Q: The target is an endo/excinuclease amino-terminal domain protein from Flavobacteriaceae: MTKWYVYIMASKFDGILYIGYTNDLDSRVLEHKHKVNPKSFSARYNCDKLVYFEELEDESLASTRERQMKKWKREWKINLIEEMNPSWTELSLNWNLDIGKSRLFRK

The starting binder is a nanobody: QVQLQESGGGLVQAGGSLRLSCVASGRTSGLISMVWFRQAPGKERKFVAAILGRRTYYAESVKGRFTISRDNAKNTVHLQMNSLKPEDTAVYYCHSIDLVTDERYWGKGTQVTVSS

Co-folded model of the target and the binder:
Amino acid sequence: MTKWYVYIMASKFDGILYIGYTNDLDSRVLEHKHKVNPKSFSARYNCDKLVYFEELEDESLASTRERQMKKWKREWKINLIEEMNPSWTELSLNWNLDIGKSRLFRK
Amino acid sequence: QVQLQESGGGLVQAGGSLRLSCVASGRTSGLISMVWFRQAPGKERKFVAAILGRRTYYAESVKGRFTISRDNAKNTVHLQMNSLKPEDTAVYYCHSIDLVTDERYWGKGTQVTVSS
């Protein structure tokens, strides 16, 4: 079934934050990293590092959660990130290397 | 670590076709995406088509005319361009990101010129 995600992209440790939601996190993160839409907020501020995500059961929940998080003070967003990811590790690194069907060129 | 090289550009009449290739060499195991961009003189670089993970995407201006595909055996991504228009005239670049190292790679580009 379709999974939904709310996620946070960052420009760097303690940098500019972008919050979004999606039903295809892999592709959405790659859209941000490739700057497919160069006029977007994330492209203009180079928010190309995935620092947080959470899974939600449906689109309505993901949309609601995303709206809530966008209203938060920056400190609250940082606290959420650091509860799971205190080093602001780029969570998409090595993400698809364990799953051969996501590689661009399969063996 | 990874080198990208485009080929297949050239001069073609409007309505014609070209097939671009982007060959990846080196440590390609971390690549899960390949994106074609194009840039006309004096214009900003614009998205054309992409393989992002398991899905393909197209700019609205090329949808139905261009097809992106991959050849796993040759570490190559192709862009089949049909029904070409003078507006498609540009240098075409391929771009990828290694998700193991977070490194970004660009090819040097290949010129496509569509005459009317």

How does it sit?

A: All structures and binding effects here are predicted by computation, not measured. Numbering is sequential along each chain, not an antibody scheme. CDR1 and nearby framework hold the target's L104 and F105. CDR2 meets target D24, S27 and L30, while CDR3 covers target K33 and H34.

Q: The binder's Y57 hydrogen-bonds to target S27, and its L99 rests on target K33. Is my colleague right that Y57W+L99Y binds more poorly than the parent sequence, the best design so far?

A: Yes, binding is predicted to weaken. No reliable pose emerges, so the cause is unclear.

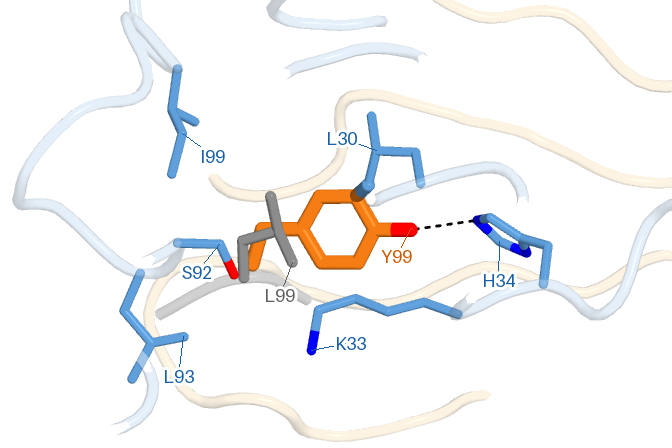
L99Y near target K33, S92 and L93, with the old side chain gray, the new one orange and target residues blue. Dashes in these pictures mark polar contacts in a single prediction; the description keeps to bonds found in a majority of the models.

Q: I32 in CDR1 contacts target L30, N96, S102 and R103. In CDR3, T101 has no steady partner and D102 pairs with target K33. Would I32V+T101K+D102N bind better or worse?

A: Neither; the prediction is about the same, and the parent stays. The pose is uncertain, but that salt bridge may be dispensable.

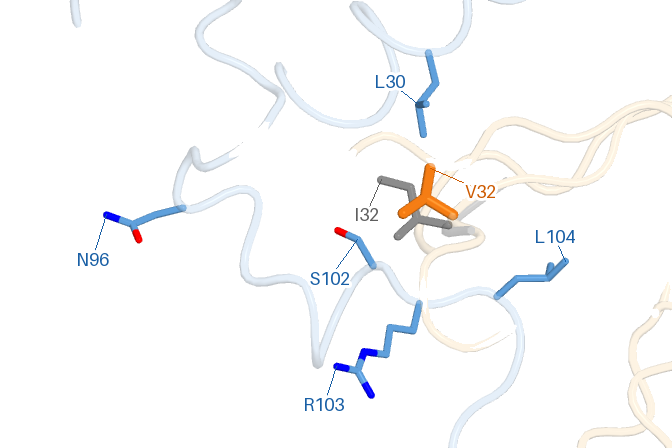
I32V near target L30, N96, S102 and R103.

Q: G30 in CDR1 makes no lasting contact, while I97 in CDR3 lies against target K33 and H34. Would G30P+I97F bind less well?

A: Yes, less well, as modelled. With no dependable pose, proline's stiffness and phenylalanine's bulk are both only suspects.

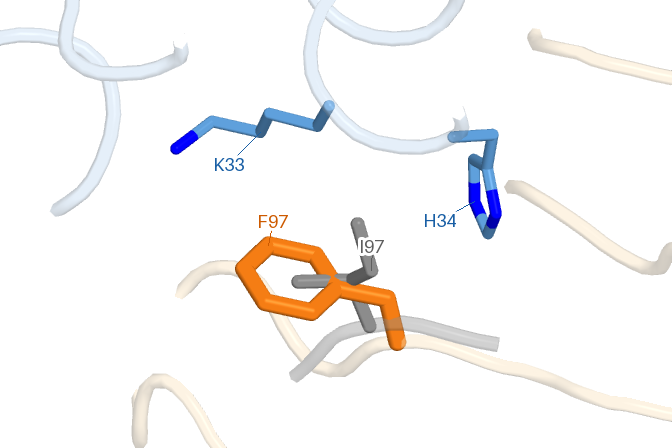
I97F beside target K33 and H34.

Q: In CDR2, L52 touches target S27, L30, E31 and H34, and R55 pairs with target D24. V100 grazes target L93. Is L52S+R55N+V100R a weaker or stronger partner?

A: Weaker, the prediction suggests. The pose is unresolved, but losing both a hydrophobic side chain and a charge pair could explain it.

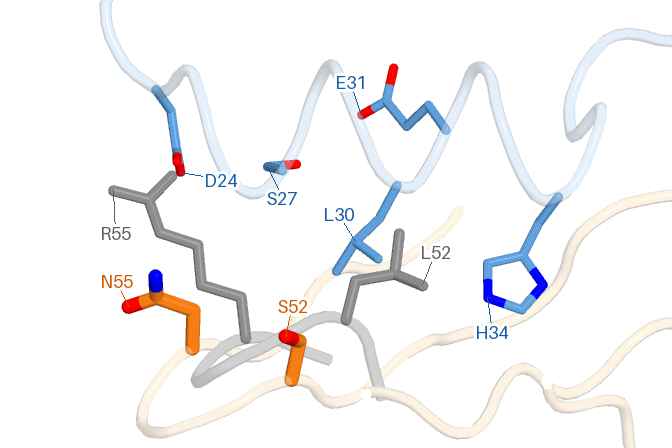
L52S+R55N near target D24, S27 and L30.

Q: G30S+L52R replaces that idle glycine and the same leucine. Does it bind more poorly, as my colleague thinks?

A: Yes, by prediction, and it finds no clear pose. Arginine may be ill suited beside the target's hydrophobic L30.

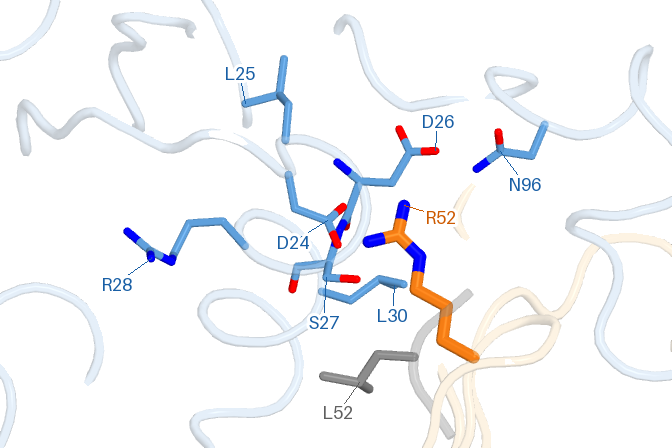
L52R near target D26, S27 and L30, with the variant laid onto the earlier pose.

Q: I32N+Y57W+D102R changes the residues facing target S102, S27 and K33, respectively. Better or worse?

A: Better in the model, so it becomes the parent sequence. N32 hydrogen-bonds to the backbone of target I99 and S102. W57 spreads over target S27 and L30 and bonds to E31. R102 reaches the target's S11 backbone and pairs with D48, despite nearby K49. Any of these could contribute.

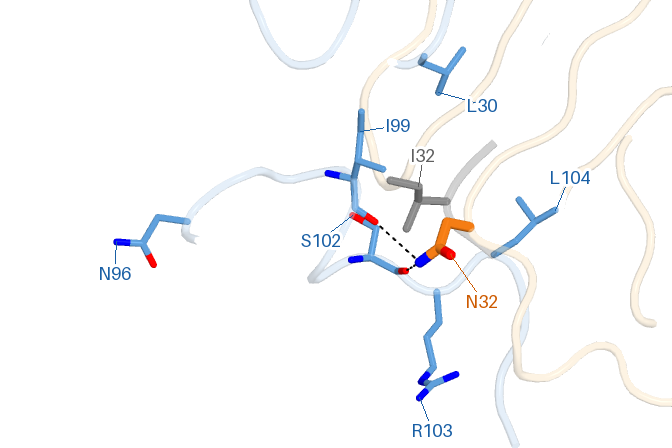
I32N near target I99 and S102.

Q: N32 now holds target backbone, S96 in CDR3 brushes target H34 and L104, and I97 still covers target K33 and H34. Would N32L+S96Y+I97L bind less well?

A: Yes, far less well, it is predicted, with no trustworthy pose. Leucine cannot make asparagine's side-chain hydrogen bonds, and tyrosine may crowd the interface.

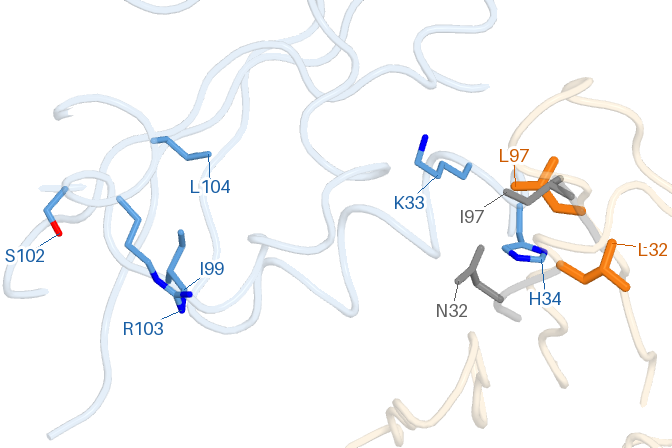
I97L+N32L near target K33, H34, I99 and S102.

Q: In CDR1, S29 makes a backbone bond with target R103, and L31 bonds to and nestles against target L104. In CDR3, R104 holds the target's K33 backbone and D48, close to K35. Is S29I+L31D+R104T weaker or stronger?

A: Much weaker, as computed. No pose is convincing, though a charged aspartate against the target's leucine is a plausible cost.

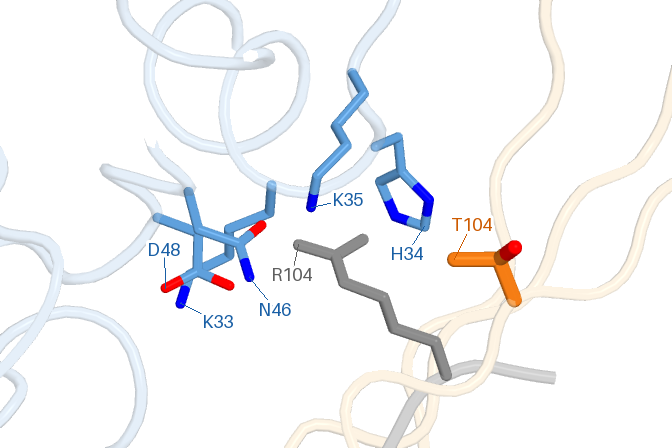
R104T near target K33, K35 and D48.

Q: L99 touches target K33 and L93, R102 pairs with target D48, and so does the binder's R104. Is my colleague right that L99Y+R102S+R104H binds more poorly?

A: No, it is predicted to bind far more strongly, and becomes the parent sequence. Y99 spans target K33, S92 and L93, S102 bonds to target K49, and H104 only skims target K33. The binder shifts toward target L30 and D26, giving up L31's hold on target L104 and A24's on F105. Broader aromatic packing and less repulsion from target lysines may help, though L99Y was also part of an earlier setback.

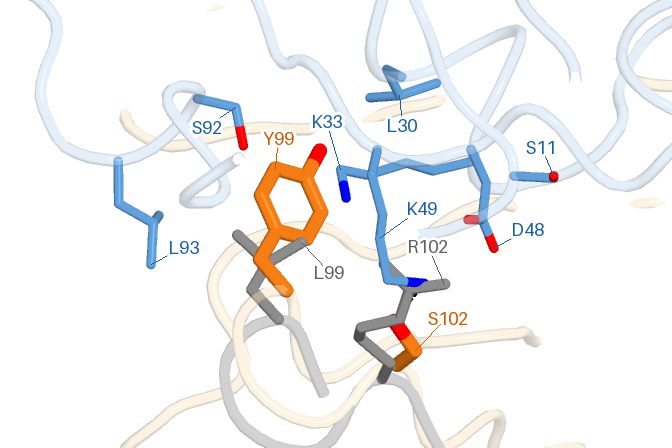
L99Y+R102S near target K33, K49, S92 and L93.

Q: S96 lightly touches target H34, and I97 sits on target K33 and H34. Would S96N+I97L bind better or worse?

A: Far worse, by prediction, and without a settled pose. Both substitutions alter shape beside target H34, suggesting a tight fit there.

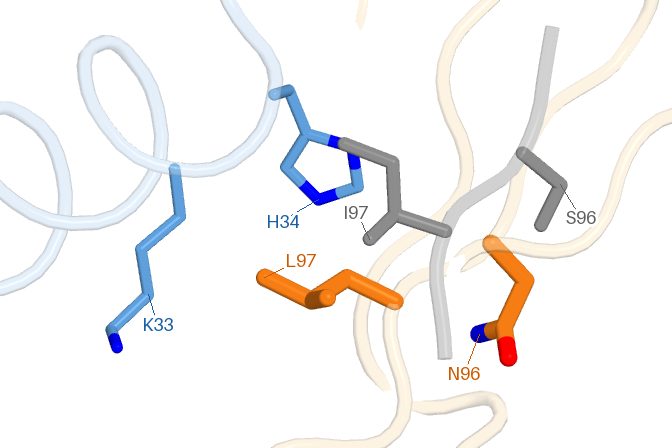
I97L+S96N beside target K33 and H34.

Q: R55 now pairs with both target D24 and D26, V100 grazes target L93, and S102 bonds to target K49. Would R55S+V100A+S102G bind less well?

A: Yes, the model has it binding less well. S55 and G102 lack steady partners, and A100 still just reaches target L93. The lost salt bridges are a likely cause.

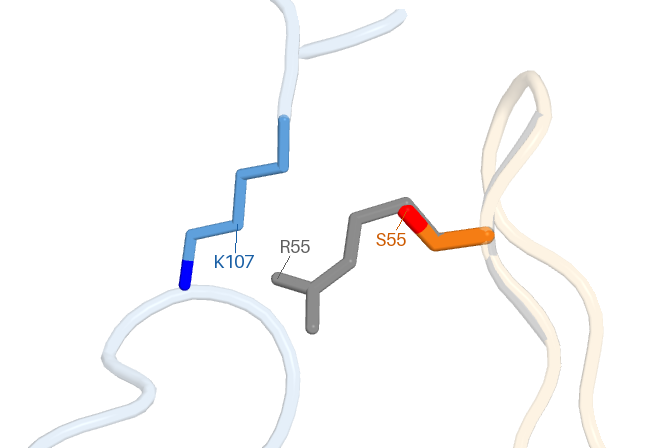
R55S with target K107, the old binder laid onto the new pose.

Q: W57 bonds to target D24 and covers D26, S27 and L30. Y99 spans target K33, S92 and L93, while E103 in CDR3 has no steady contact. Is W57Y+Y99V+E103D weaker or stronger?

A: Much weaker, it appears from the prediction. Y57 keeps only target S27, V99 moves to target N96, and D103 stays free. The shifted pose regains target L104 and F105, but that apparently cannot offset the smaller side chains.

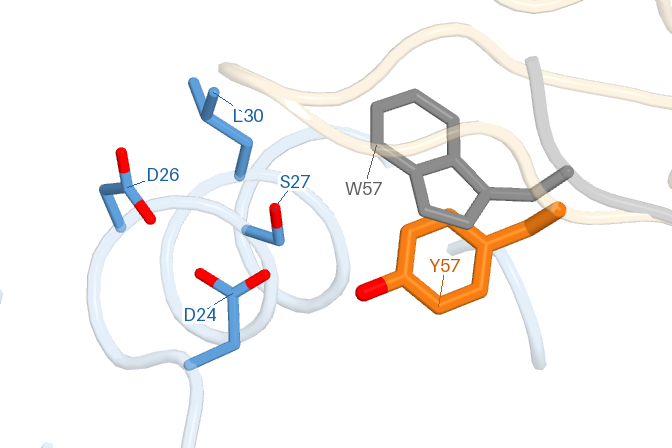
W57Y near target D24, D26, S27 and L30.

Q: W57Y+Y99L restores the starting residues at those two aromatic contacts. Is it poorer, as my colleague thinks?

A: Yes, poorer binding is expected. The pose shifts similarly: Y57 only brushes target S27 and E31, and L99 meets target L30, K33 and L93. So W57 and Y99 help as a pair in this parent, although they hurt in the starting design. The contacts do not explain that reversal.

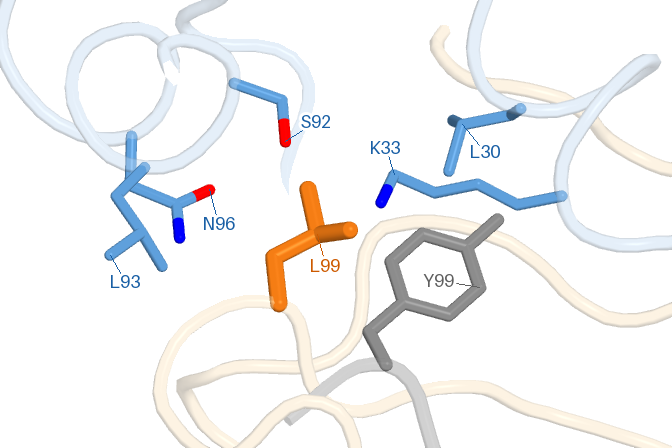
Y99L near target L30, K33 and L93.

Q: S33 in CDR1 hydrogen-bonds to target H34, L52 rests on target D26, and R55 pairs with both aspartates. Is S33N+L52I+R55S better or worse?

A: Far worse, as modelled. The pose is uncertain, but serine cannot replace arginine's charge, and asparagine may be too large beside the histidine.

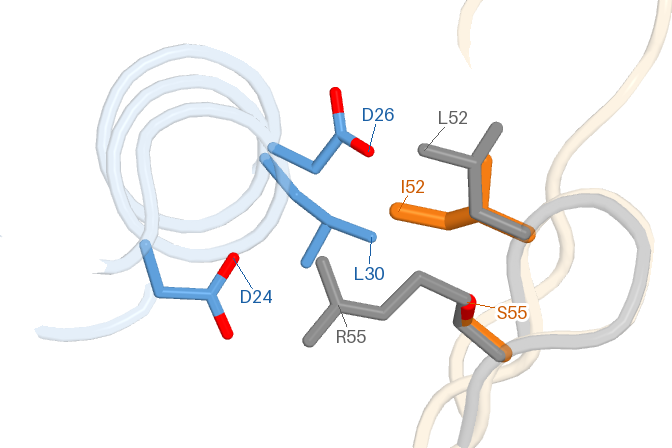
L52I+R55S near target D24, D26 and L30, with the variant laid onto the earlier pose.

Q: S33A+R55I+I97F changes the residues holding target H34, the two aspartates and K33. Would it bind less well?

A: Yes, predicted binding falls sharply, with no credible pose. Removing a hydroxyl and a charge while adding bulk probably disturbs both patches.

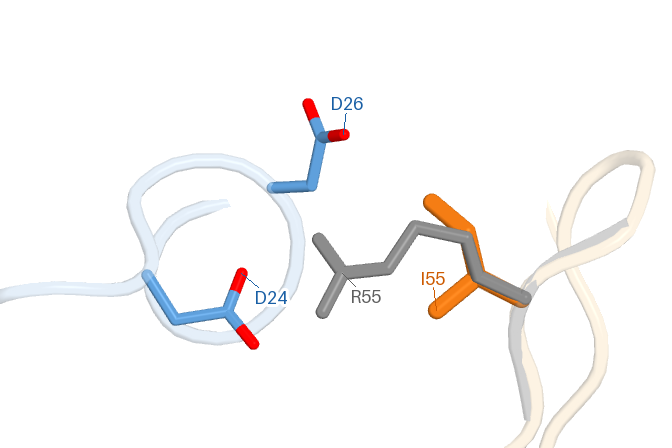
R55I near target D24 and D26, with the variant laid onto the earlier pose.

Q: S29 now lacks a steady contact, and S102 bonds to target K49. Is S29D+S102R weaker or stronger?

A: Far stronger in the prediction, and it is kept. D29 makes a backbone bond with target R103, and R102 recovers target S11 and D48. The pose shifts, restoring the hold on target L104 and F105 while W57 and Y99 keep their contacts. Engaging all these together may explain the gain, but neither substitution is isolated.

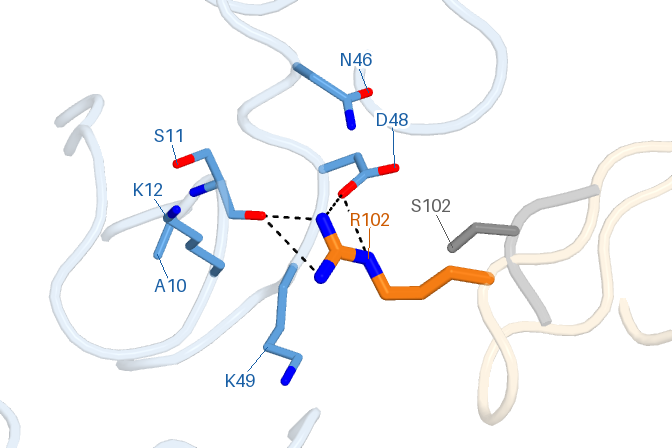
S102R near target S11, D48 and K49.

Q: Which design is best overall?

A: That one, S29D+I32N+Y57W+L99Y+D102R+R104H relative to the start. It has a confidently modelled interface and far better predicted binding: QVQLQESGGGLVQAGGSLRLSCVASGRTDGLNSMVWFRQAPGKERKFVAAILGRRTWYAESVKGRFTISRDNAKNTVHLQMNSLKPEDTAVYYCHSIDYVTREHYWGKGTQVTVSS

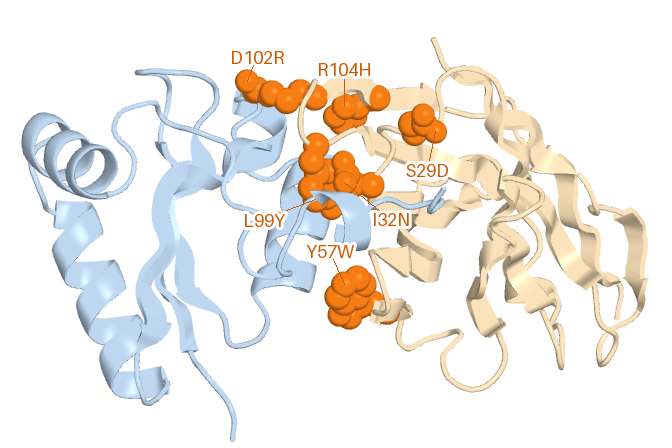
The final complex, target pale blue and binder pale orange, with side chains that differ from the start as orange spheres.

Q: What does this target want from a binder?

A: The predictions favor positive charge at binder position 55 for target D24 and D26, and, in this background, at 102 for target D48. They favor large aromatics together at 57 and 99, covering target D26 to L30 and K33, S92 and L93. Polar N32 suits the target's S102 backbone, while small S33 and branched I97 suit target H34. Hydrophobic L31, M34, V77 and A24 cradle target L104 and F105.

The predictions argue against removing the charge at 55, shrinking both aromatics, replacing L52, putting a charge at 31, or reshaping 33, 96 and 97. Every design combines substitutions, so each single-position preference remains an inference.